The target is LRP2-binding protein from Schistosoma.

Target sequence: MYLYGIGVKENCDNALFCLSEASARGSLYAKANLIYFYYRRKMFTNVCYLASRMVTCDNFVTTSECIQTFQYRAMSMACFLYALCLKSGKGVQKNELLADQLFSKSVEWDPSLAARYVNLVIAGEL

Starting minibinder sequence: MKRFLRKILESVRNGNISEKELVRLLFSSIFELQQYIEEGDDDEEVIELLKEVLKALKDAIEKYAKKKRKKQ

In silico complex, binder last:
């Protein structure tokens, strides 16, 4: 299962169920993919609910470098998508100051993802 | 809007913008492109300018990211 959920179009209901089950078990990776899935479906209230709880969490255990990389990317994506919602006022009361702060945190979590966010926007995948 | 976007592009290319300001501009530019397309505005010159700004900001931020990784 890939971060920013690119491979789940045909099986949206199954993907939602699997991501919801993994999210309930506390996986940051599953939560980030669920947030992206909701964002693509324009379910902004769900995005903001999950993202707001995820971005305030700074307590997680890392067992390997690969898992840590996915966790950092997961936090970065959650901050980014929540920041977009806050700036637009979709699913949450508009808050541009917090949106700017959260985008900065997104880049701090994984500085290499700025290129990927640009590519997502240019490709029309947001 | 075009004049504003050209000023941003010029500023990024001149290299007189701190990393924090580059990040802020990147977010603003991402949002502006999304908003422009979502509202049904289709001036292709504006869209291409926004894409140009985004690519320039991406390149500038990647340069800063490379510098941070060389902290030996």
């Amino acid at each position: 299962m890939y971060l920013y959920g690119i491979g789940v179009k045909e099986n949206c209901d199954n993907a939602l169920f699997c991501l919801s089950e993994a999210s309930a078990r506390g996986s940051l990776y599953a939560k980030a993919n669920l947030i992206y899935f909701y964002y693509r479906r324009k379910m902004f209230t769900n995005v903001c609910y999950l993202a707001s709880r995820m971005v305030t969490c700074d307590n997680f255990v890392t067992t390997s470098e690969c898992i840590q990389t996915f966790q950092y990317r997961a936090m970065s994506m959650a901050c980014f998508l929540y920041a977009l919602c806050l700036k637009s006022g979709k699913g949450v009361q508009k808050n541009e100051l917090l949106a700017d702060q959260l985008f900065s945190k997104s880049v701090e979590w994984d500085p290499s993802l700025a290129a990927r966010y640009v590519n997502l926007v240019i490709a029309g995948e947001l | 809007m075009k004049r504003f976007l050209r000023k941003i592009l010029e500023s990024v290319r001149n290299g007189n913008i701190s990393e924090k300001e580059l990040v802020r501009l990147l977010f603003s530019s991402i949002f502006e492109l999304q908003q422009y397309i979502e509202e049904g505005d289709d001036d292709e010159e504006v869209i291409e300018l926004l894409k140009e700004v985004l690519k320039a900001l991406k390149d500038a931020i990647e340069k800063y990211a490379k510098k941070k990784r060389k902290k030996q």

All structures and binding effects described here come from computational prediction, and none from experiment.

## Trial 1: position 27

What does p.Phe27Tyr do in the binder's second helix? It is predicted to impair binding. Phe27 lies against the target's Ala83, Leu84, Lys87, Ala99, Asp100 and Phe103. Tyrosine keeps only Phe103, shifting toward Phe80 and Val107 and hydrogen bonding to Ser106. The hydroxyl probably fits the original pocket poorly, so phenylalanine stays.

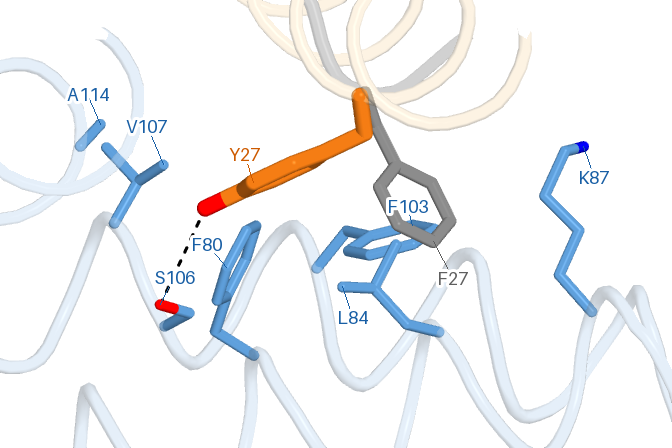
The change p.Phe27Tyr, old side chain gray and new orange, with target residues including Phe80, Phe103 and Ser106 in blue. Each close-up shows one of several predicted models, with close polar atoms joined by dashes; the text counts only contacts that most of the models share.

## Trial 2: position 33

Does p.Leu33Tyr, on the same helix, make a difference? Predicted binding is about the same. Both side chains touch the target's Val121, although binder Ile30 loses that contact. The ring finds no additional partner, and leucine is retained.

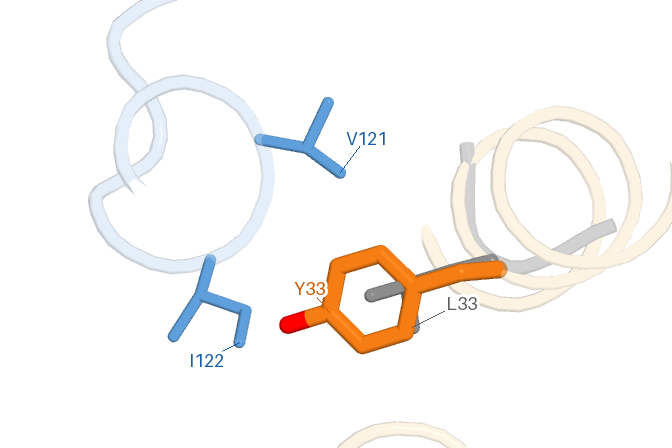
The change p.Leu33Tyr beside target Val121 and Ile122.

## Trial 3: position 34

How does p.Gln34Trp fare? The variant is predicted to bind far more weakly. Gln34, in the second helix, only grazes the target's Tyr39, Leu84, Val121 and Leu126, yet tryptophan leaves no reliable bound structure. The space may be too small for its double ring, and the change is dropped.

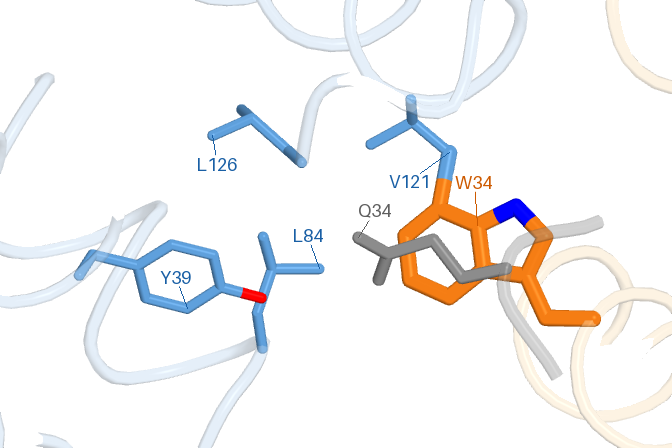
The change p.Gln34Trp among target Tyr39, Leu84, Val121 and Leu126.

## Trial 4: position 58

What follows from p.Lys58Arg in the third helix? Binding is predicted to be essentially unchanged. Arginine preserves lysine's packing against the target's Ala115 and Val118 and adds a hydrogen bond to Asn119. That bond may gain little over bonding to water, and lysine stays.

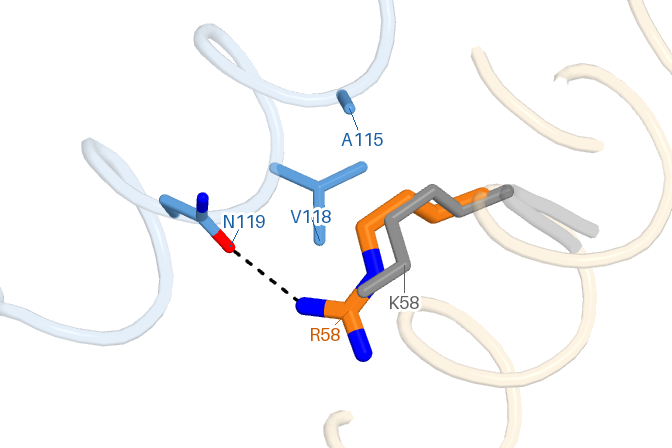
The change p.Lys58Arg near target Ala115, Val118 and Asn119.

## Trial 5: position 33

What happens with p.Leu33Glu? It is predicted to impair binding severely and is discarded. Leucine rests on the target's Val121, whereas glutamate yields no dependable complex. Since tyrosine is tolerated, the likely problem is a charge against a nonpolar surface.

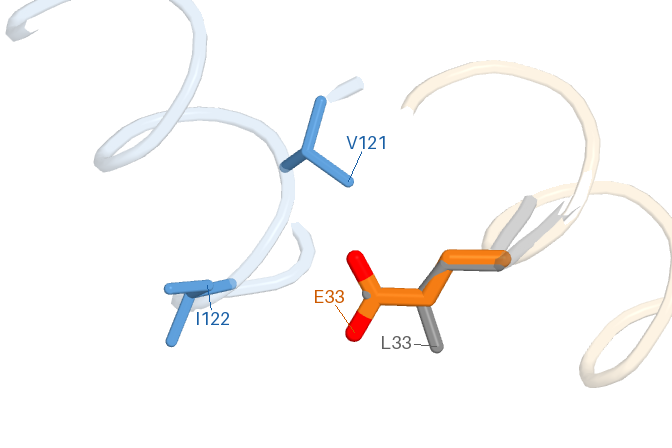
The change p.Leu33Glu, laid onto the earlier design's pose, beside target Val121 and Ile122.

## Trial 6: position 31

How does the second helix respond to p.Phe31Leu? This design is predicted to bind more weakly. Phenylalanine covers the target's Lys87 and Ser88, while leucine touches Leu84 and Lys87, and binder Ile30 loses target Phe103. A flat ring seems to suit this surface better, so Phe31 remains.

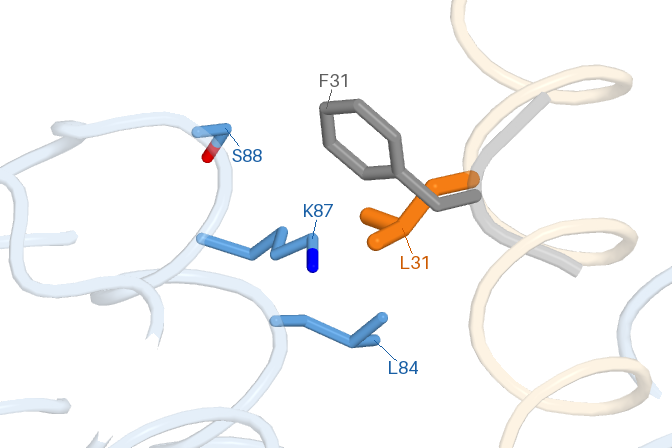
The change p.Phe31Leu near target Leu84, Lys87 and Ser88.

## Trial 7: position 54

What is the effect of p.Leu54Ile in the third helix? It is predicted to improve binding greatly, giving a new best design so far. The side chain moves from the target's Val118 to Ile122. Binder Leu26 takes over Val118, while Gln34 and Lys58 gain hydrogen bonds to the target's Leu126 backbone and Asn119, respectively. Binder Val23 and Leu33 lose target Val107 and Val121. Branching closer to the backbone may let both helices settle more favorably.

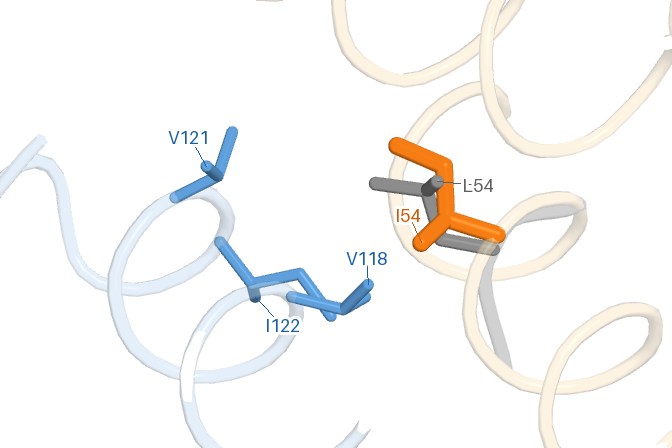
The change p.Leu54Ile beside target Val118, Val121 and Ile122.

## Trial 8: position 34

With Ile54 in place, what does p.Gln34Phe do? The variant is predicted to bind much more weakly and is set aside. Gln34 now touches the target's Val121 and hydrogen bonds to the Leu126 backbone. Phenylalanine cannot make that bond and may crowd the site; no convincing complex emerges.

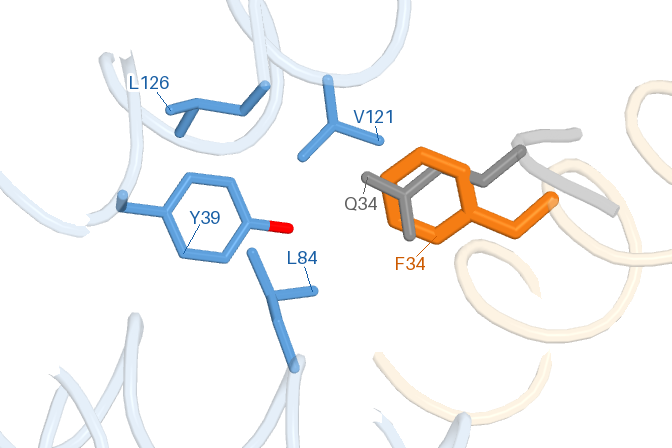
The change p.Gln34Phe among target Tyr39, Leu84, Val121 and Leu126.

## Trial 9: position 34

How does p.Gln34Trp behave in the Ile54 design? Again it is predicted to impair binding heavily. Glutamine's contacts with target Val121 and Leu126 give way to an uncertain binding arrangement. Tryptophan also fares badly before those contacts are established, which suggests bulk is part of the problem. Gln34 stays.

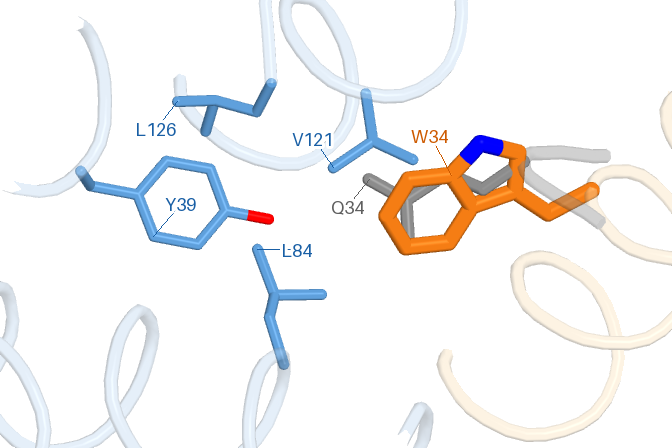
The change p.Gln34Trp with target Tyr39, Leu84, Val121 and Leu126.

## Trial 10: position 54

What comes of p.Ile54Ala? Far weaker binding is predicted, so Ile54 is kept. Isoleucine presses against the target's Ile122, but with alanine the binder finds no trustworthy placement. A lone methyl group probably leaves a gap in the hydrophobic packing.

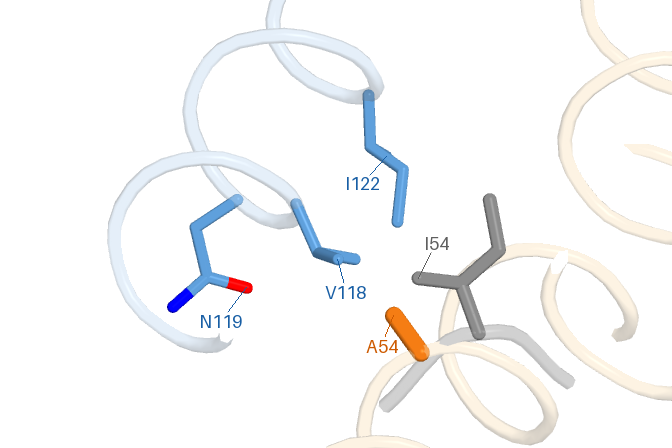
The change p.Ile54Ala near target Val118, Asn119 and Ile122.

## Trial 11: position 58

Does p.Lys58Ile alter binding? It is predicted to make little difference and is not adopted. Isoleucine keeps the contact with target Val118 but gives up the hydrogen bond to Asn119, while several nonpolar contacts shift elsewhere. Together with the arginine result, this suggests that neither the charge nor that bond is essential.

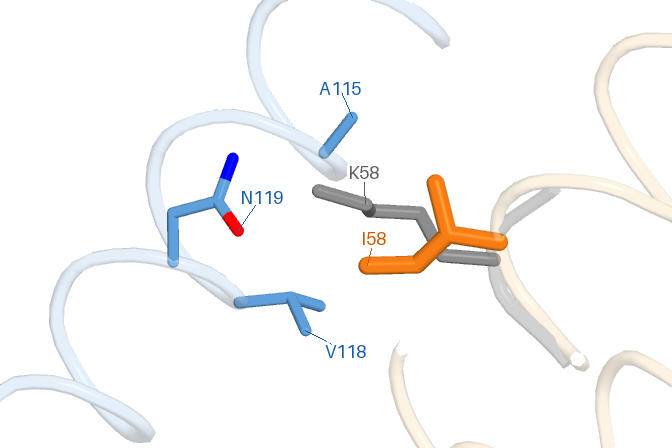
The change p.Lys58Ile near target Ala115, Val118 and Asn119.

## Trial 12: position 34

What about p.Gln34His? It is predicted to impair binding. Histidine hydrogen bonds to the target's Tyr39 and touches Leu84, Val121 and Leu126, but lacks glutamine's backbone bond. Despite some gains elsewhere, binder Leu26, Ile30 and Ile54 lose target Val118, Val121 and Ile122, respectively. Accommodating the ring apparently disturbs the central packing, and glutamine is retained.

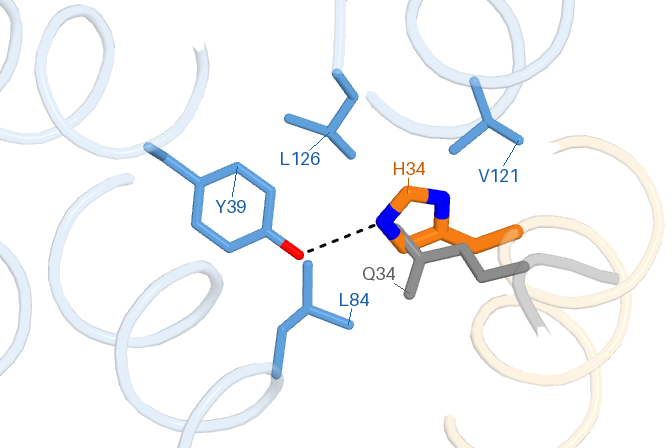
The change p.Gln34His among target Tyr39, Leu84, Val121 and Leu126.

## Trial 13: position 34

Where does p.Gln34Tyr lead? The design is predicted to bind far more weakly and is not kept. No credible complex replaces the one in which glutamine meets target Val121 and Leu126. A hydrogen-bonding hydroxyl seems unable to make up for a large, rigid ring.

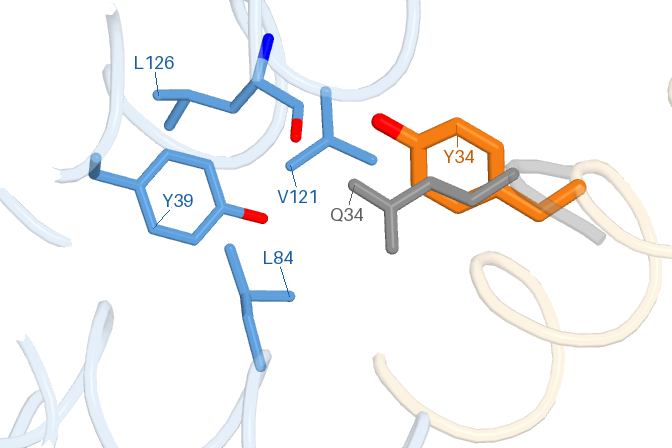
The change p.Gln34Tyr beside target Tyr39, Leu84, Val121 and Leu126.

## Trial 14: position 30

What does p.Ile30Phe bring to the second helix? It is predicted to impair binding sharply. Isoleucine sits against the target's Phe80, Phe103 and Val121, whereas phenylalanine leaves Phe103 and reaches Tyr117 and Val118. Binder Leu26 and Lys58 lose target Val118, and Ile54 slips off target Ile122. The ring probably displaces well-fitted neighbors, so Ile30 stays.

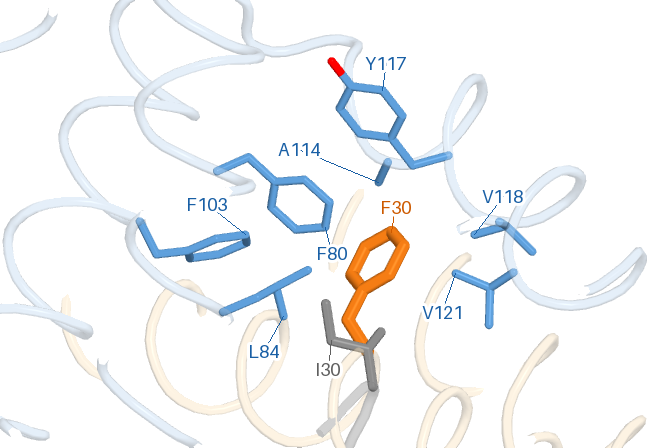
The change p.Ile30Phe among target Phe80, Phe103, Tyr117, Val118 and Val121.

## Trial 15: position 62

How does p.Glu62Leu affect the third helix? The variant is predicted to bind more tightly and becomes the best design so far. Glutamate has no lasting target contact, while leucine lies on the target's Pro111 and Ala115, likely extending the hydrophobic interface. Binder Val23 also regains target Val107, and Leu33 touches target Val121 and Ile122.

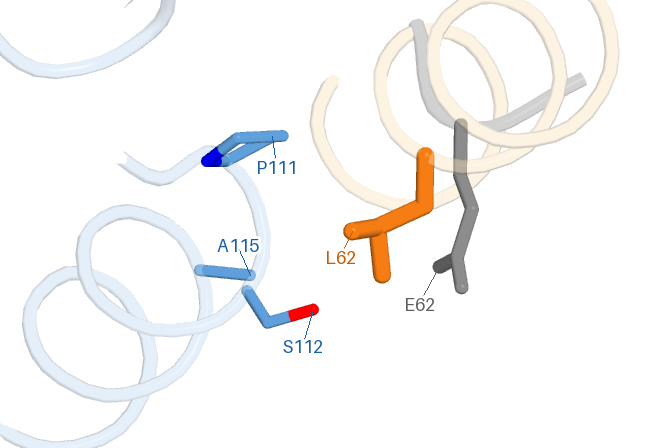
The change p.Glu62Leu near target Pro111, Ser112 and Ala115.

## Trial 16: position 34

With Ile54 and Leu62 carried forward, what does p.Gln34Arg do? Weaker binding is predicted, and Gln34 remains. Glutamine here hydrogen bonds to both the target's Tyr39 and the Leu126 backbone. Arginine keeps only the backbone bond and brings positive charge near target Lys90, while binder Ile30 loses target Phe80 and Phe103. Repulsion and extra length may both contribute.

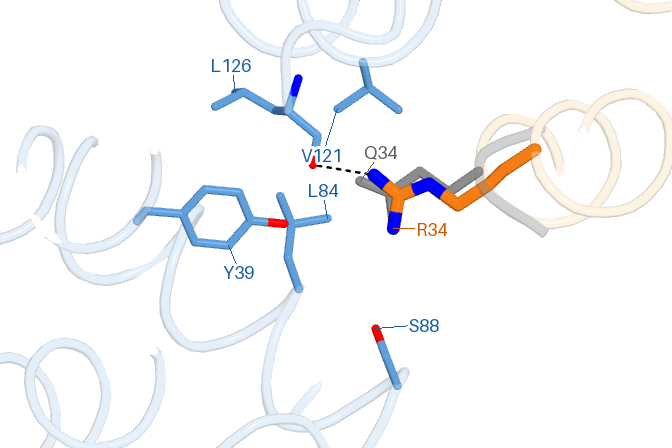
The change p.Gln34Arg near target Tyr39, Leu84, Ser88 and Leu126.

## Trial 17: position 69

Does p.Arg69Glu, near the end of the third helix, matter? The design is predicted to bind about as tightly as before. Neither side chain consistently touches the target, which probably explains the indifference to charge reversal. Arg69 is retained.

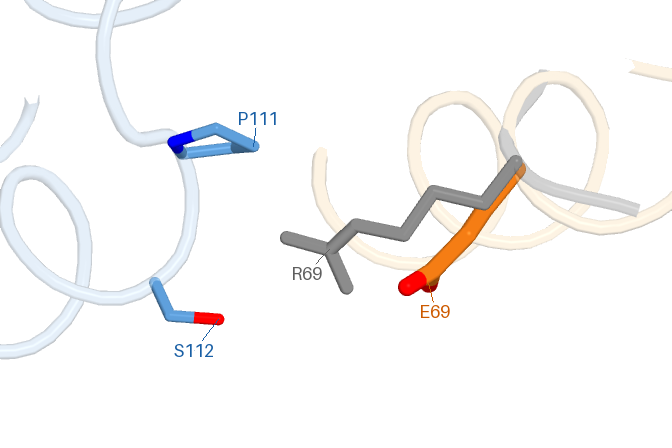
The change p.Arg69Glu with target Pro111 and Ser112.

## The resulting design

The best design overall combines p.Leu54Ile and p.Glu62Leu and is predicted to bind far more tightly than the starting minibinder.

Final sequence: MKRFLRKILESVRNGNISEKELVRLLFSSIFELQQYIEEGDDDEEVIELLKEVIKALKDAILKYAKKKRKKQ

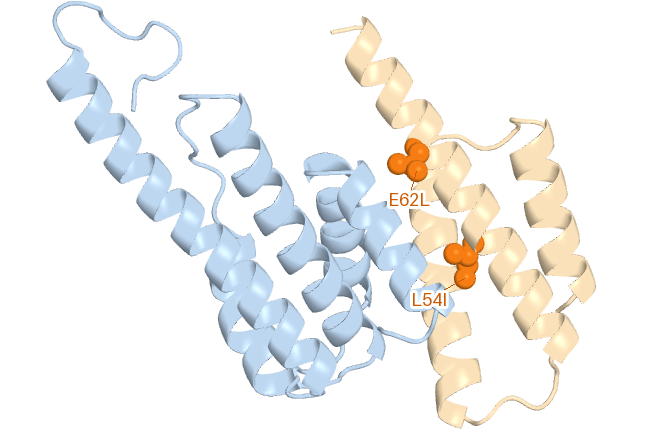
The whole final complex, target pale blue and binder pale orange, with side chains that differ from the start as orange spheres.

The predictions favor closely fitted hydrophobic side chains on two binder helices. In the second helix, Phe27 and Ile30 meet the surface around target Phe103, and Phe31 covers target Lys87 and Ser88. Binder Val23 and Leu26 add packing and Glu38 forms a salt bridge with target Lys90, though these three positions are untested. Position 33 accepts leucine or tyrosine against target Val121. Position 34 favors glutamine, whose slim, neutral side chain bonds to target Tyr39 and the Leu126 backbone.

In the third helix, the predictions favor isoleucine at 54 against target Ile122 and leucine at 62 over target Pro111 and Ala115. Position 58 tolerates lysine, arginine or isoleucine, and 69 takes either charge. They disfavor tyrosine at 27, phenylalanine at 30, leucine at 31, glutamate at 33, rings or arginine at 34, and alanine at 54.